The starting design is an 84-residue helical minibinder that lays its first and third helices against the protein component of ribonuclease P from Gemella.

Target: MKKEYRVKRSQDFDNIIRKKQSFANRQFVIYYQKNNLDHMRLGISVSKKLGKAFERNKIKRYIRETFKTRKELVKNYDIIVIARPGAKDMPFLEFGSSIDHVLKRSKLMKAKRS

Starting design: GEEESERIIAEMHAIALAAIFDVLSAAPRLSQRALKRKADRAVRRLARRLAKFGHPMAPFFVGFAADVANAIVDRAEKNNDDDQ

Helix 3 covers the target's strand residues Ala24, Val29, Tyr31 and Ile82 and runs past its basic loop residues Lys48, Lys49 and Arg84. Helix 1 rests mainly against the target's stretch from Asp14 to Lys20. All structures here are predictions, and every effect on binding is computed from them rather than measured. Each round mutates the template, meaning the best design so far, and is compared with it.

## Round 1: positions 67 and 75

The binder takes glutamate in place of Asp67 and lysine in place of Arg75, both on helix 3. Asp67 forms a salt bridge with target Arg84, while Arg75 hydrogen-bonds to target Ser10, lies against Phe13 and pairs with Asp14.

In a word, the prediction is worse, and by a wide margin. No reliable pose emerges, so I can't describe new contacts. Both charges are preserved, which suggests that side-chain geometry matters at one or both sites.

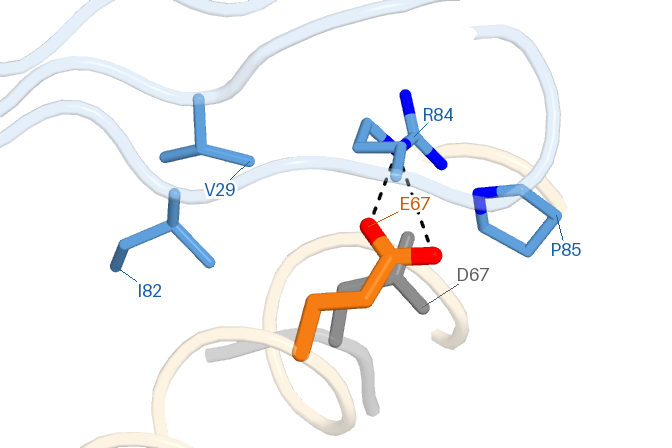
Glutamate in place of Asp67, with the old side chain gray, the new one orange, and target Val29, Ile82, Arg84 and Pro85 blue. The close-ups each come from a single predicted structure, whose polar contacts are dashed; the text counts only contacts that most of the models share.

## Round 2: position 60

Next is tryptophan in place of Phe60, whose ring sits on helix 3 against target Ala24 and Asn25.

Predicted affinity after this mutation is reduced. Tryptophan keeps Ala24 but loses Asn25, so the larger ring probably fits less well. Binder Lys78 is no longer near the like-charged target Lys60, but that apparently doesn't compensate.

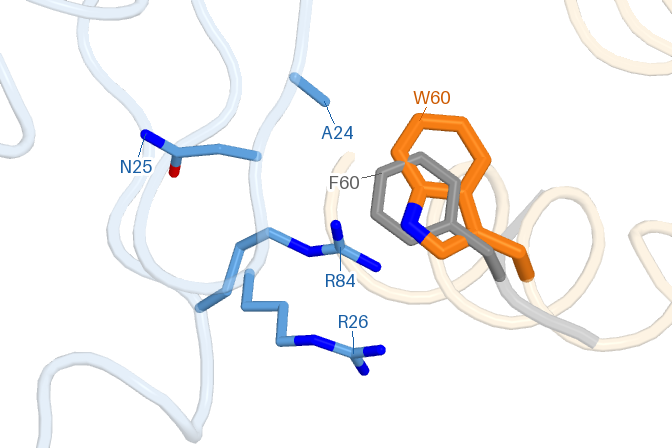
Tryptophan in place of Phe60, beside target Ala24, Asn25, Arg26 and Arg84.

## Round 3: positions 64 and 70

Helix 3 gets methionine in place of Phe64 and aspartate in place of Asn70. Phe64 covers target Ala24 and Val29, and Asn70 leans on target Lys49.

Carrying both mutations, the modelled complex appears more stable, and this design becomes the template. Met64 covers the same residues as the ring, while Asp70 adds a salt bridge to Lys49, as does binder Asp67. Binder Lys78 again sits clear of target Lys60. Better charge pairing is a plausible reason, though I can't divide the credit between the mutations.

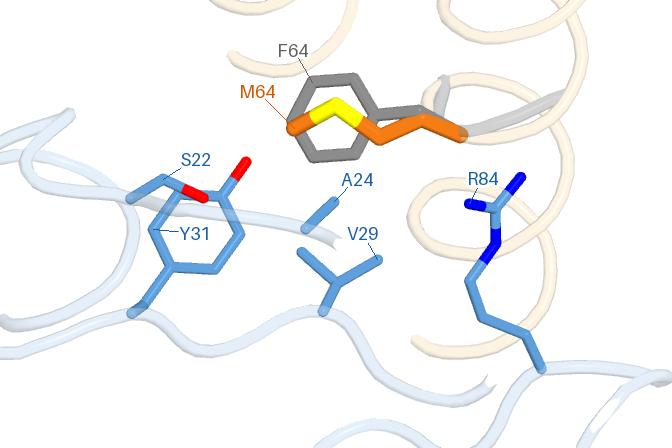
Methionine in place of Phe64, with target Ser22, Ala24, Val29, Tyr31 and Arg84.

## Round 4: positions 17 and 75

Here we have asparagine in place of Leu17 and histidine in place of Arg75. Leu17, on helix 1, touches target Lys20 and Tyr31, and Arg75 engages target Ser10 and Phe13.

This binder is expected to bind far less avidly than the template. Asn17 hydrogen-bonds to Tyr31 but gives up leucine's packing, while His75 still reaches Ser10 and Phe13. Lost hydrophobic contact and the loss of arginine's charge could both contribute.

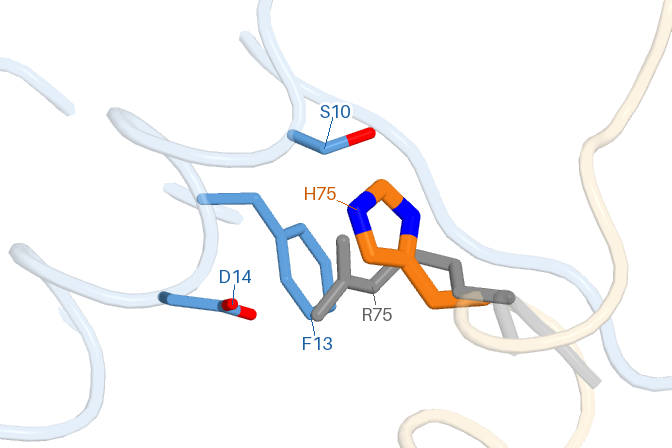
Histidine in place of Arg75, near target Ser10, Phe13 and Asp14.

## Round 5: positions 17 and 84

This round puts tryptophan in place of Leu17 and tyrosine in place of Gln84. The leucine lies on target Lys20 and Tyr31, whereas the glutamine, at the binder's tail, has no lasting partner.

My short verdict on the prediction is much worse. Trp17 keeps leucine's partners and adds target Ile17 and Arg18, but binder Phe21 loses target Lys20. Tyr84 finds no lasting partner either. I suspect the indole crowds its neighbours, although an effect of the tail can't be excluded.

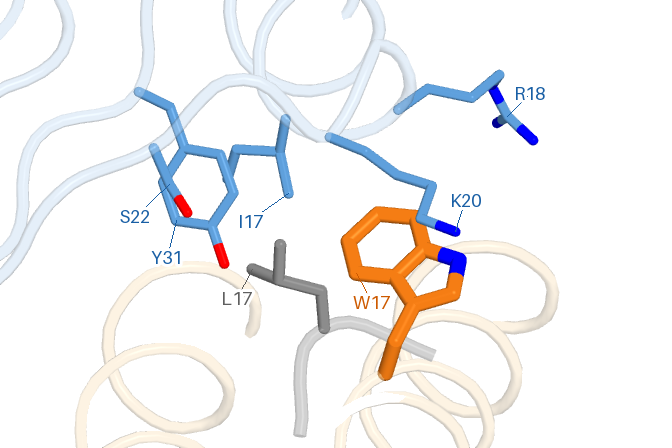
Tryptophan in place of Leu17, among target Ile17, Arg18, Lys20, Ser22 and Tyr31.

## Round 6: position 60

Glutamate goes in place of Phe60, the ring over target Ala24 and Asn25.

Computed affinity for the target drops. The glutamate leaves both residues and only grazes target Arg84. Taken with the tryptophan result, this suggests the site prefers a nonpolar group of about phenylalanine's size.

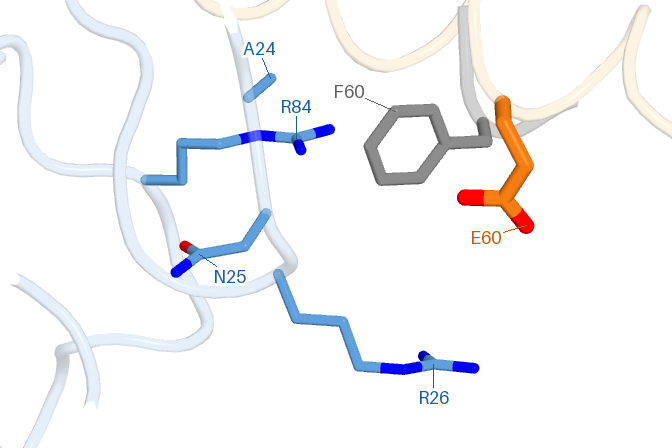
Glutamate in place of Phe60, with target Ala24, Asn25, Arg26 and Arg84.

## Round 7: position 17

Now asparagine in place of Leu17 comes alone, changing the side chain that meets target Lys20 and Tyr31.

With this mutation, the predicted complex looks less stable than the template's. Asn17 again hydrogen-bonds to Tyr31, and binder His13 gains a hydrogen bond to target Ser22, but these seem a poor exchange for leucine's packing. The loss is milder than in round 4, implying that His75 added to the damage there.

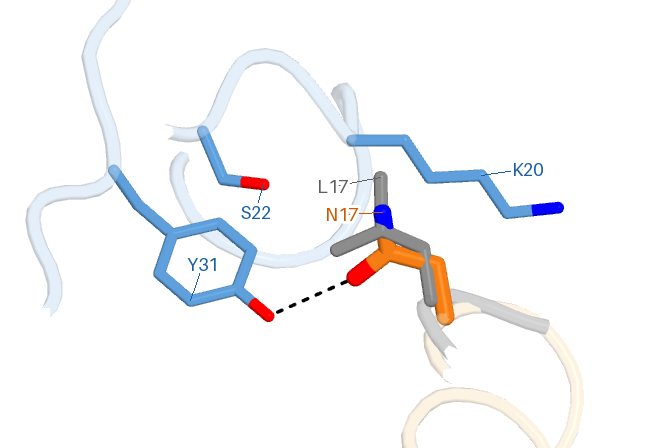
Asparagine in place of Leu17, beside target Lys20, Ser22 and Tyr31.

## Round 8: positions 21 and 70

The mutations are isoleucine in place of Phe21 and glutamate in place of Asp70. Phe21, on helix 1, rests on target Arg18 and Lys20, and Asp70 pairs with target Lys49.

This binder is predicted to bind about as avidly as the template, which stays. Ile21 keeps the ring's partners and adds target Ile17. Glu70 merely brushes target Ser47 and Lys49, and neither it nor binder Asp67 bridges to that lysine. A gain may offset a loss, or both changes may matter little.

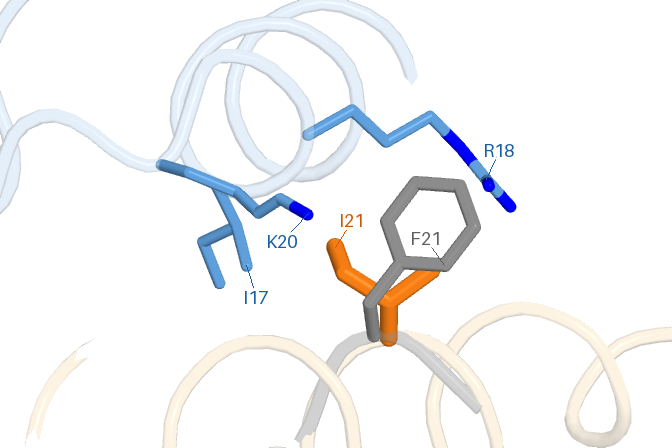
Isoleucine in place of Phe21, with target Ile17, Arg18 and Lys20.

## Round 9: position 75

Tyrosine stands in place of Arg75, which hydrogen-bonds to target Ser10 and lies along Phe13.

Summed up briefly, the computed result is far worse. Tyrosine still meets Phe13, but its hydrogen bonding goes to the backbone of target Val7 and Ile44. A rigid, neutral ring probably can't reproduce what the flexible, charged arginine does beside Ser10.

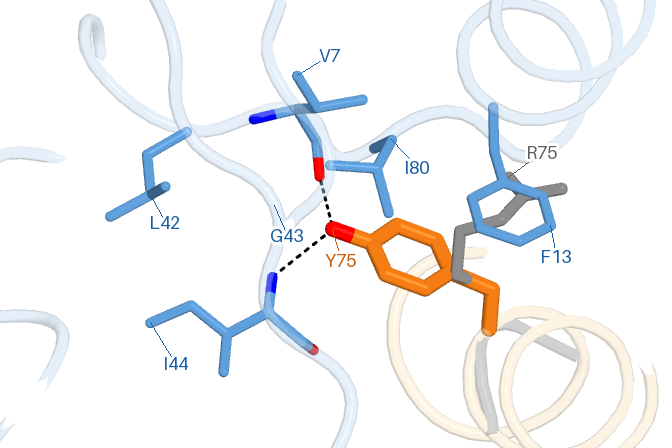
Tyrosine in place of Arg75, with the old binder laid onto the new pose, among target Val7, Phe13, Leu42, Gly43, Ile44 and Ile80.

## Round 10: position 17

Helix 1 takes methionine in place of Leu17, the neighbour of target Lys20 and Tyr31.

Predicted affinity is sharply reduced. Methionine keeps both partners and adds target Ser22, and the backbone of binder Phe60 gains a hydrogen bond to target Arg84. These contacts don't explain the loss, though leucine's branched shape may matter.

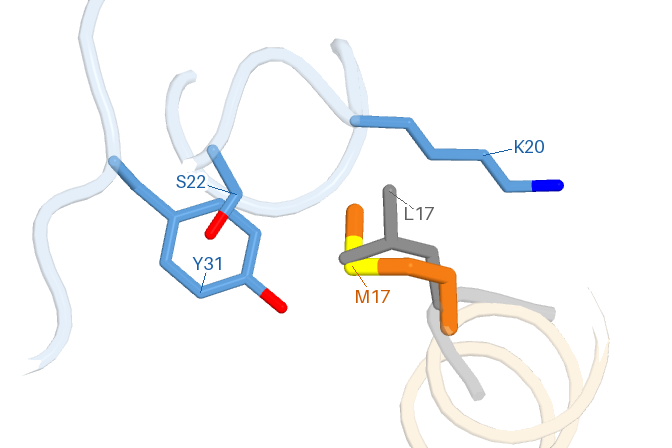
Methionine in place of Leu17, next to target Lys20, Ser22 and Tyr31.

## Round 11: position 75

This variant has glycine in place of Arg75, the partner of target Ser10 and Phe13.

Carrying glycine, the modelled complex appears far less stable than the template's. The position no longer holds on to the target, and glycine may also loosen the helix. Together with the other replacements, this points to a need for arginine's particular reach and headgroup.

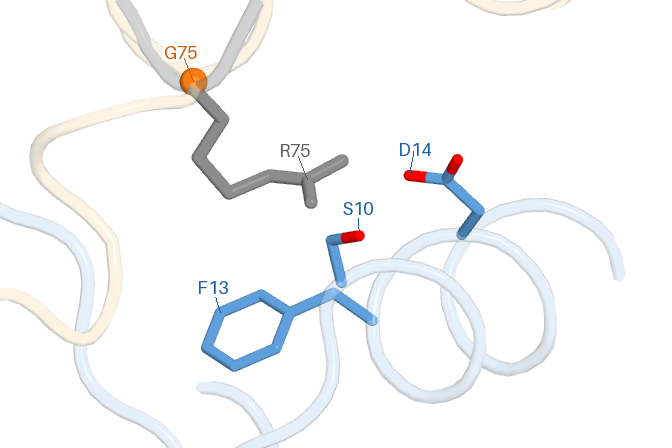
Glycine in place of Arg75, with target Ser10, Phe13 and Asp14.

## Round 12: position 71

We now have valine in place of Ala71, whose methyl group on helix 3 touches target Ile82.

This binder is expected to bind more avidly, and it becomes the template. Val71 sits against target Ser45 and Ser47 rather than Ile82. Binder Asp74 gains packing against target Lys48, while binder Asp67 loses its bridge to target Lys49. The modest extra bulk probably fills space that alanine leaves open.

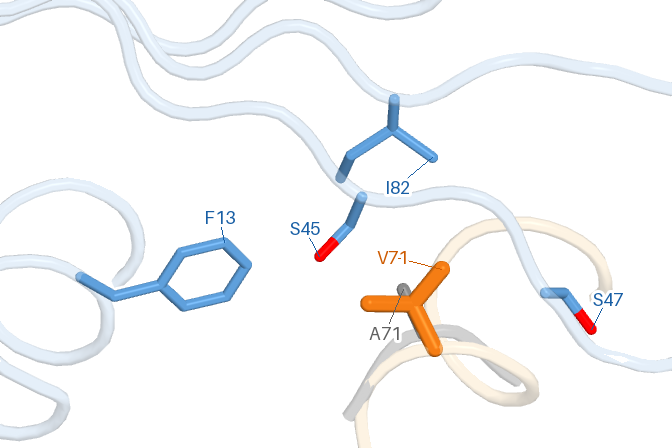
Valine in place of Ala71, among target Phe13, Ser45, Ser47 and Ile82.

## Round 13: position 20

Valine goes in place of Ile20, a helix 1 residue that only skims target Ile17 and Tyr31.

If I had to give the prediction one word, it would be neutral, and the template stays. Valine skims the same residues, so the missing carbon probably contributes little.

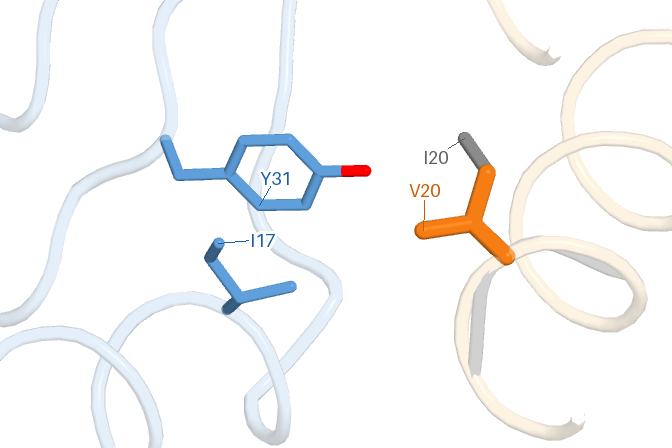
Valine in place of Ile20, near target Ile17 and Tyr31.

## Round 14: position 74

Next comes glutamate in place of Asp74, which hydrogen-bonds from helix 3 to target Ser47 and the backbone of Lys48, and also leans on that lysine.

Computed affinity is essentially unchanged, so the mutation isn't kept. Glutamate preserves those contacts and packs against Ser47, which binder Val71 no longer does. Binder Asp67 regains its bridge to target Lys49 as binder Glu77 loses its own to Lys48. The exchanges seem to cancel.

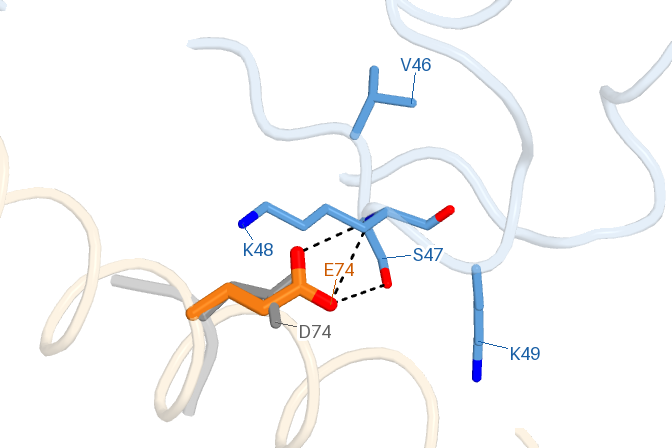
Glutamate in place of Asp74, alongside target Val46, Ser47, Lys48 and Lys49.

## Round 15: position 71

The binder gets tyrosine in place of Val71, which sits against target Ser45 and Ser47.

With tyrosine, the predicted complex looks much less stable than the template's. The ring reaches target Phe13, Ile17, Ser45 and Ile82, and binder Asp67 bridges to target Lys49, but binder Arg75 comes off Phe13. I infer that there is room for valine, whereas a large ring competes with the arginine.

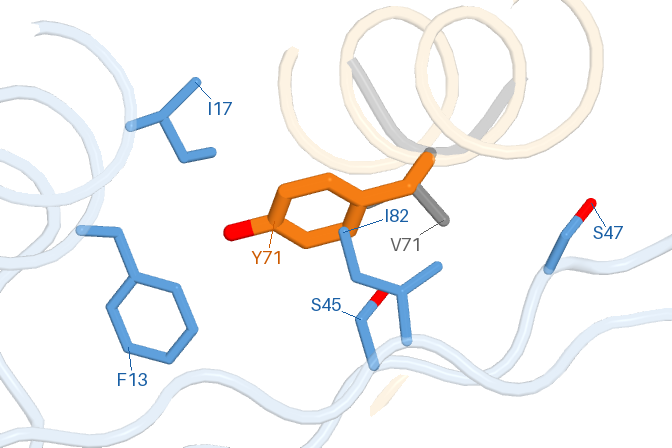
Tyrosine in place of Val71, with target Phe13, Ile17, Ser45, Ser47 and Ile82.

## Round 16: positions 64 and 68

This round combines glutamine in place of Met64 with leucine in place of Val68. Both face the target's strands, Met64 over Ala24 and Val29, and Val68 over Val29, Tyr31 and Ile82.

The binder is predicted to bind far less avidly than the template, and it can't be placed on the target with any confidence. Burying a polar amide, overfilling the valine's space, or both could be responsible.

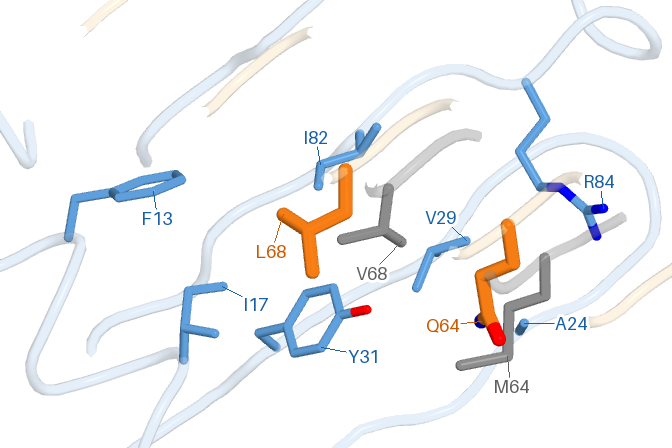
Leucine in place of Val68 and glutamine in place of Met64, with target residues including Ala24, Val29, Tyr31 and Ile82.

## Round 17: positions 13 and 67

Here it is asparagine in place of His13 and leucine in place of Asp67. His13, on helix 1, lightly brushes target Ser22 and Phe23, and Asp67 pairs with target Arg84.

In short, the prediction is much worse. Asn13 has no stable partner, and Leu67 lies against target Ile82 and Arg84 without a salt bridge. Binder Phe60 gains packing on Arg84 and binder Arg75 bonds to the backbone of target Ser10, but binder Val68 loses target Val29 and binder Asp74 loses its bond to target Ser47. I suspect the missing charge, though neither mutation appears alone.

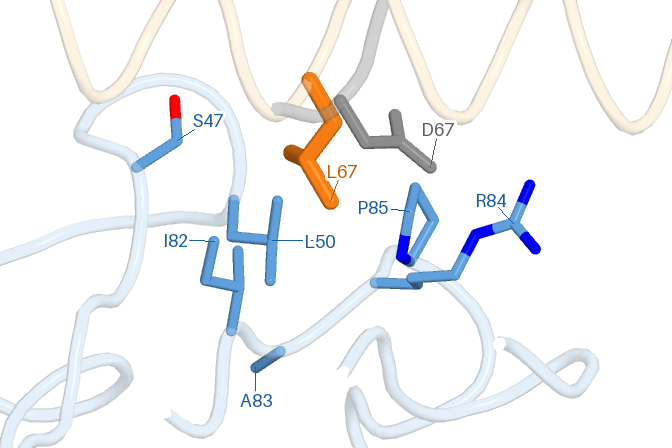
Leucine in place of Asp67, with target residues including Ser47, Ile82 and Arg84.

## The overall picture

The best design is the one from round 12: GEEESERIIAEMHAIALAAIFDVLSAAPRLSQRALKRKADRAVRRLARRLAKFGHPMAPFFVGMAADVADVIVDRAEKNNDDDQ

It carries methionine in place of Phe64, aspartate in place of Asn70 and valine in place of Ala71. It is predicted to bind far better than the start, with a confidently modelled interface.

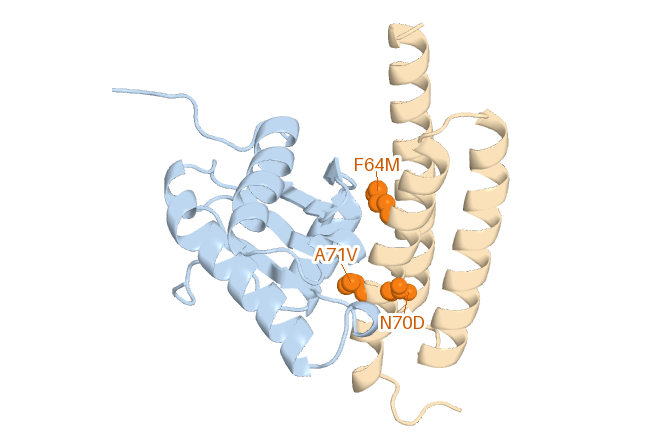
The whole final complex, with the target pale blue, the binder pale orange and the side chains that differ from the start as orange spheres.

The predictions favor a closely sized hydrophobic face on helix 3, with binder Phe60, Met64, Val68 and Val71 over the target's strands. Position 71 does better with valine than with alanine or tyrosine, and position 60 with phenylalanine than with tryptophan or glutamate. On helix 1, Leu17 beats every replacement tried against target Lys20 and Tyr31. Binder positions 20 and 21 appear to tolerate somewhat smaller nonpolar residues, while Leu24 packs against the target's helix but is never varied.

Around that face, the predictions favor acids toward the target's basic loops: binder Asp67 at Arg84, Asp70 at Lys49, aspartate or glutamate at position 74 by Ser47 and Lys48, and the unvaried Glu77 at Lys48. They also favor keeping binder Arg75 against target Ser10 and Phe13, since every variant without it fares far worse. They argue against oversized rings, polar groups on the hydrophobic face, and assuming that a similar side chain or an added contact will help.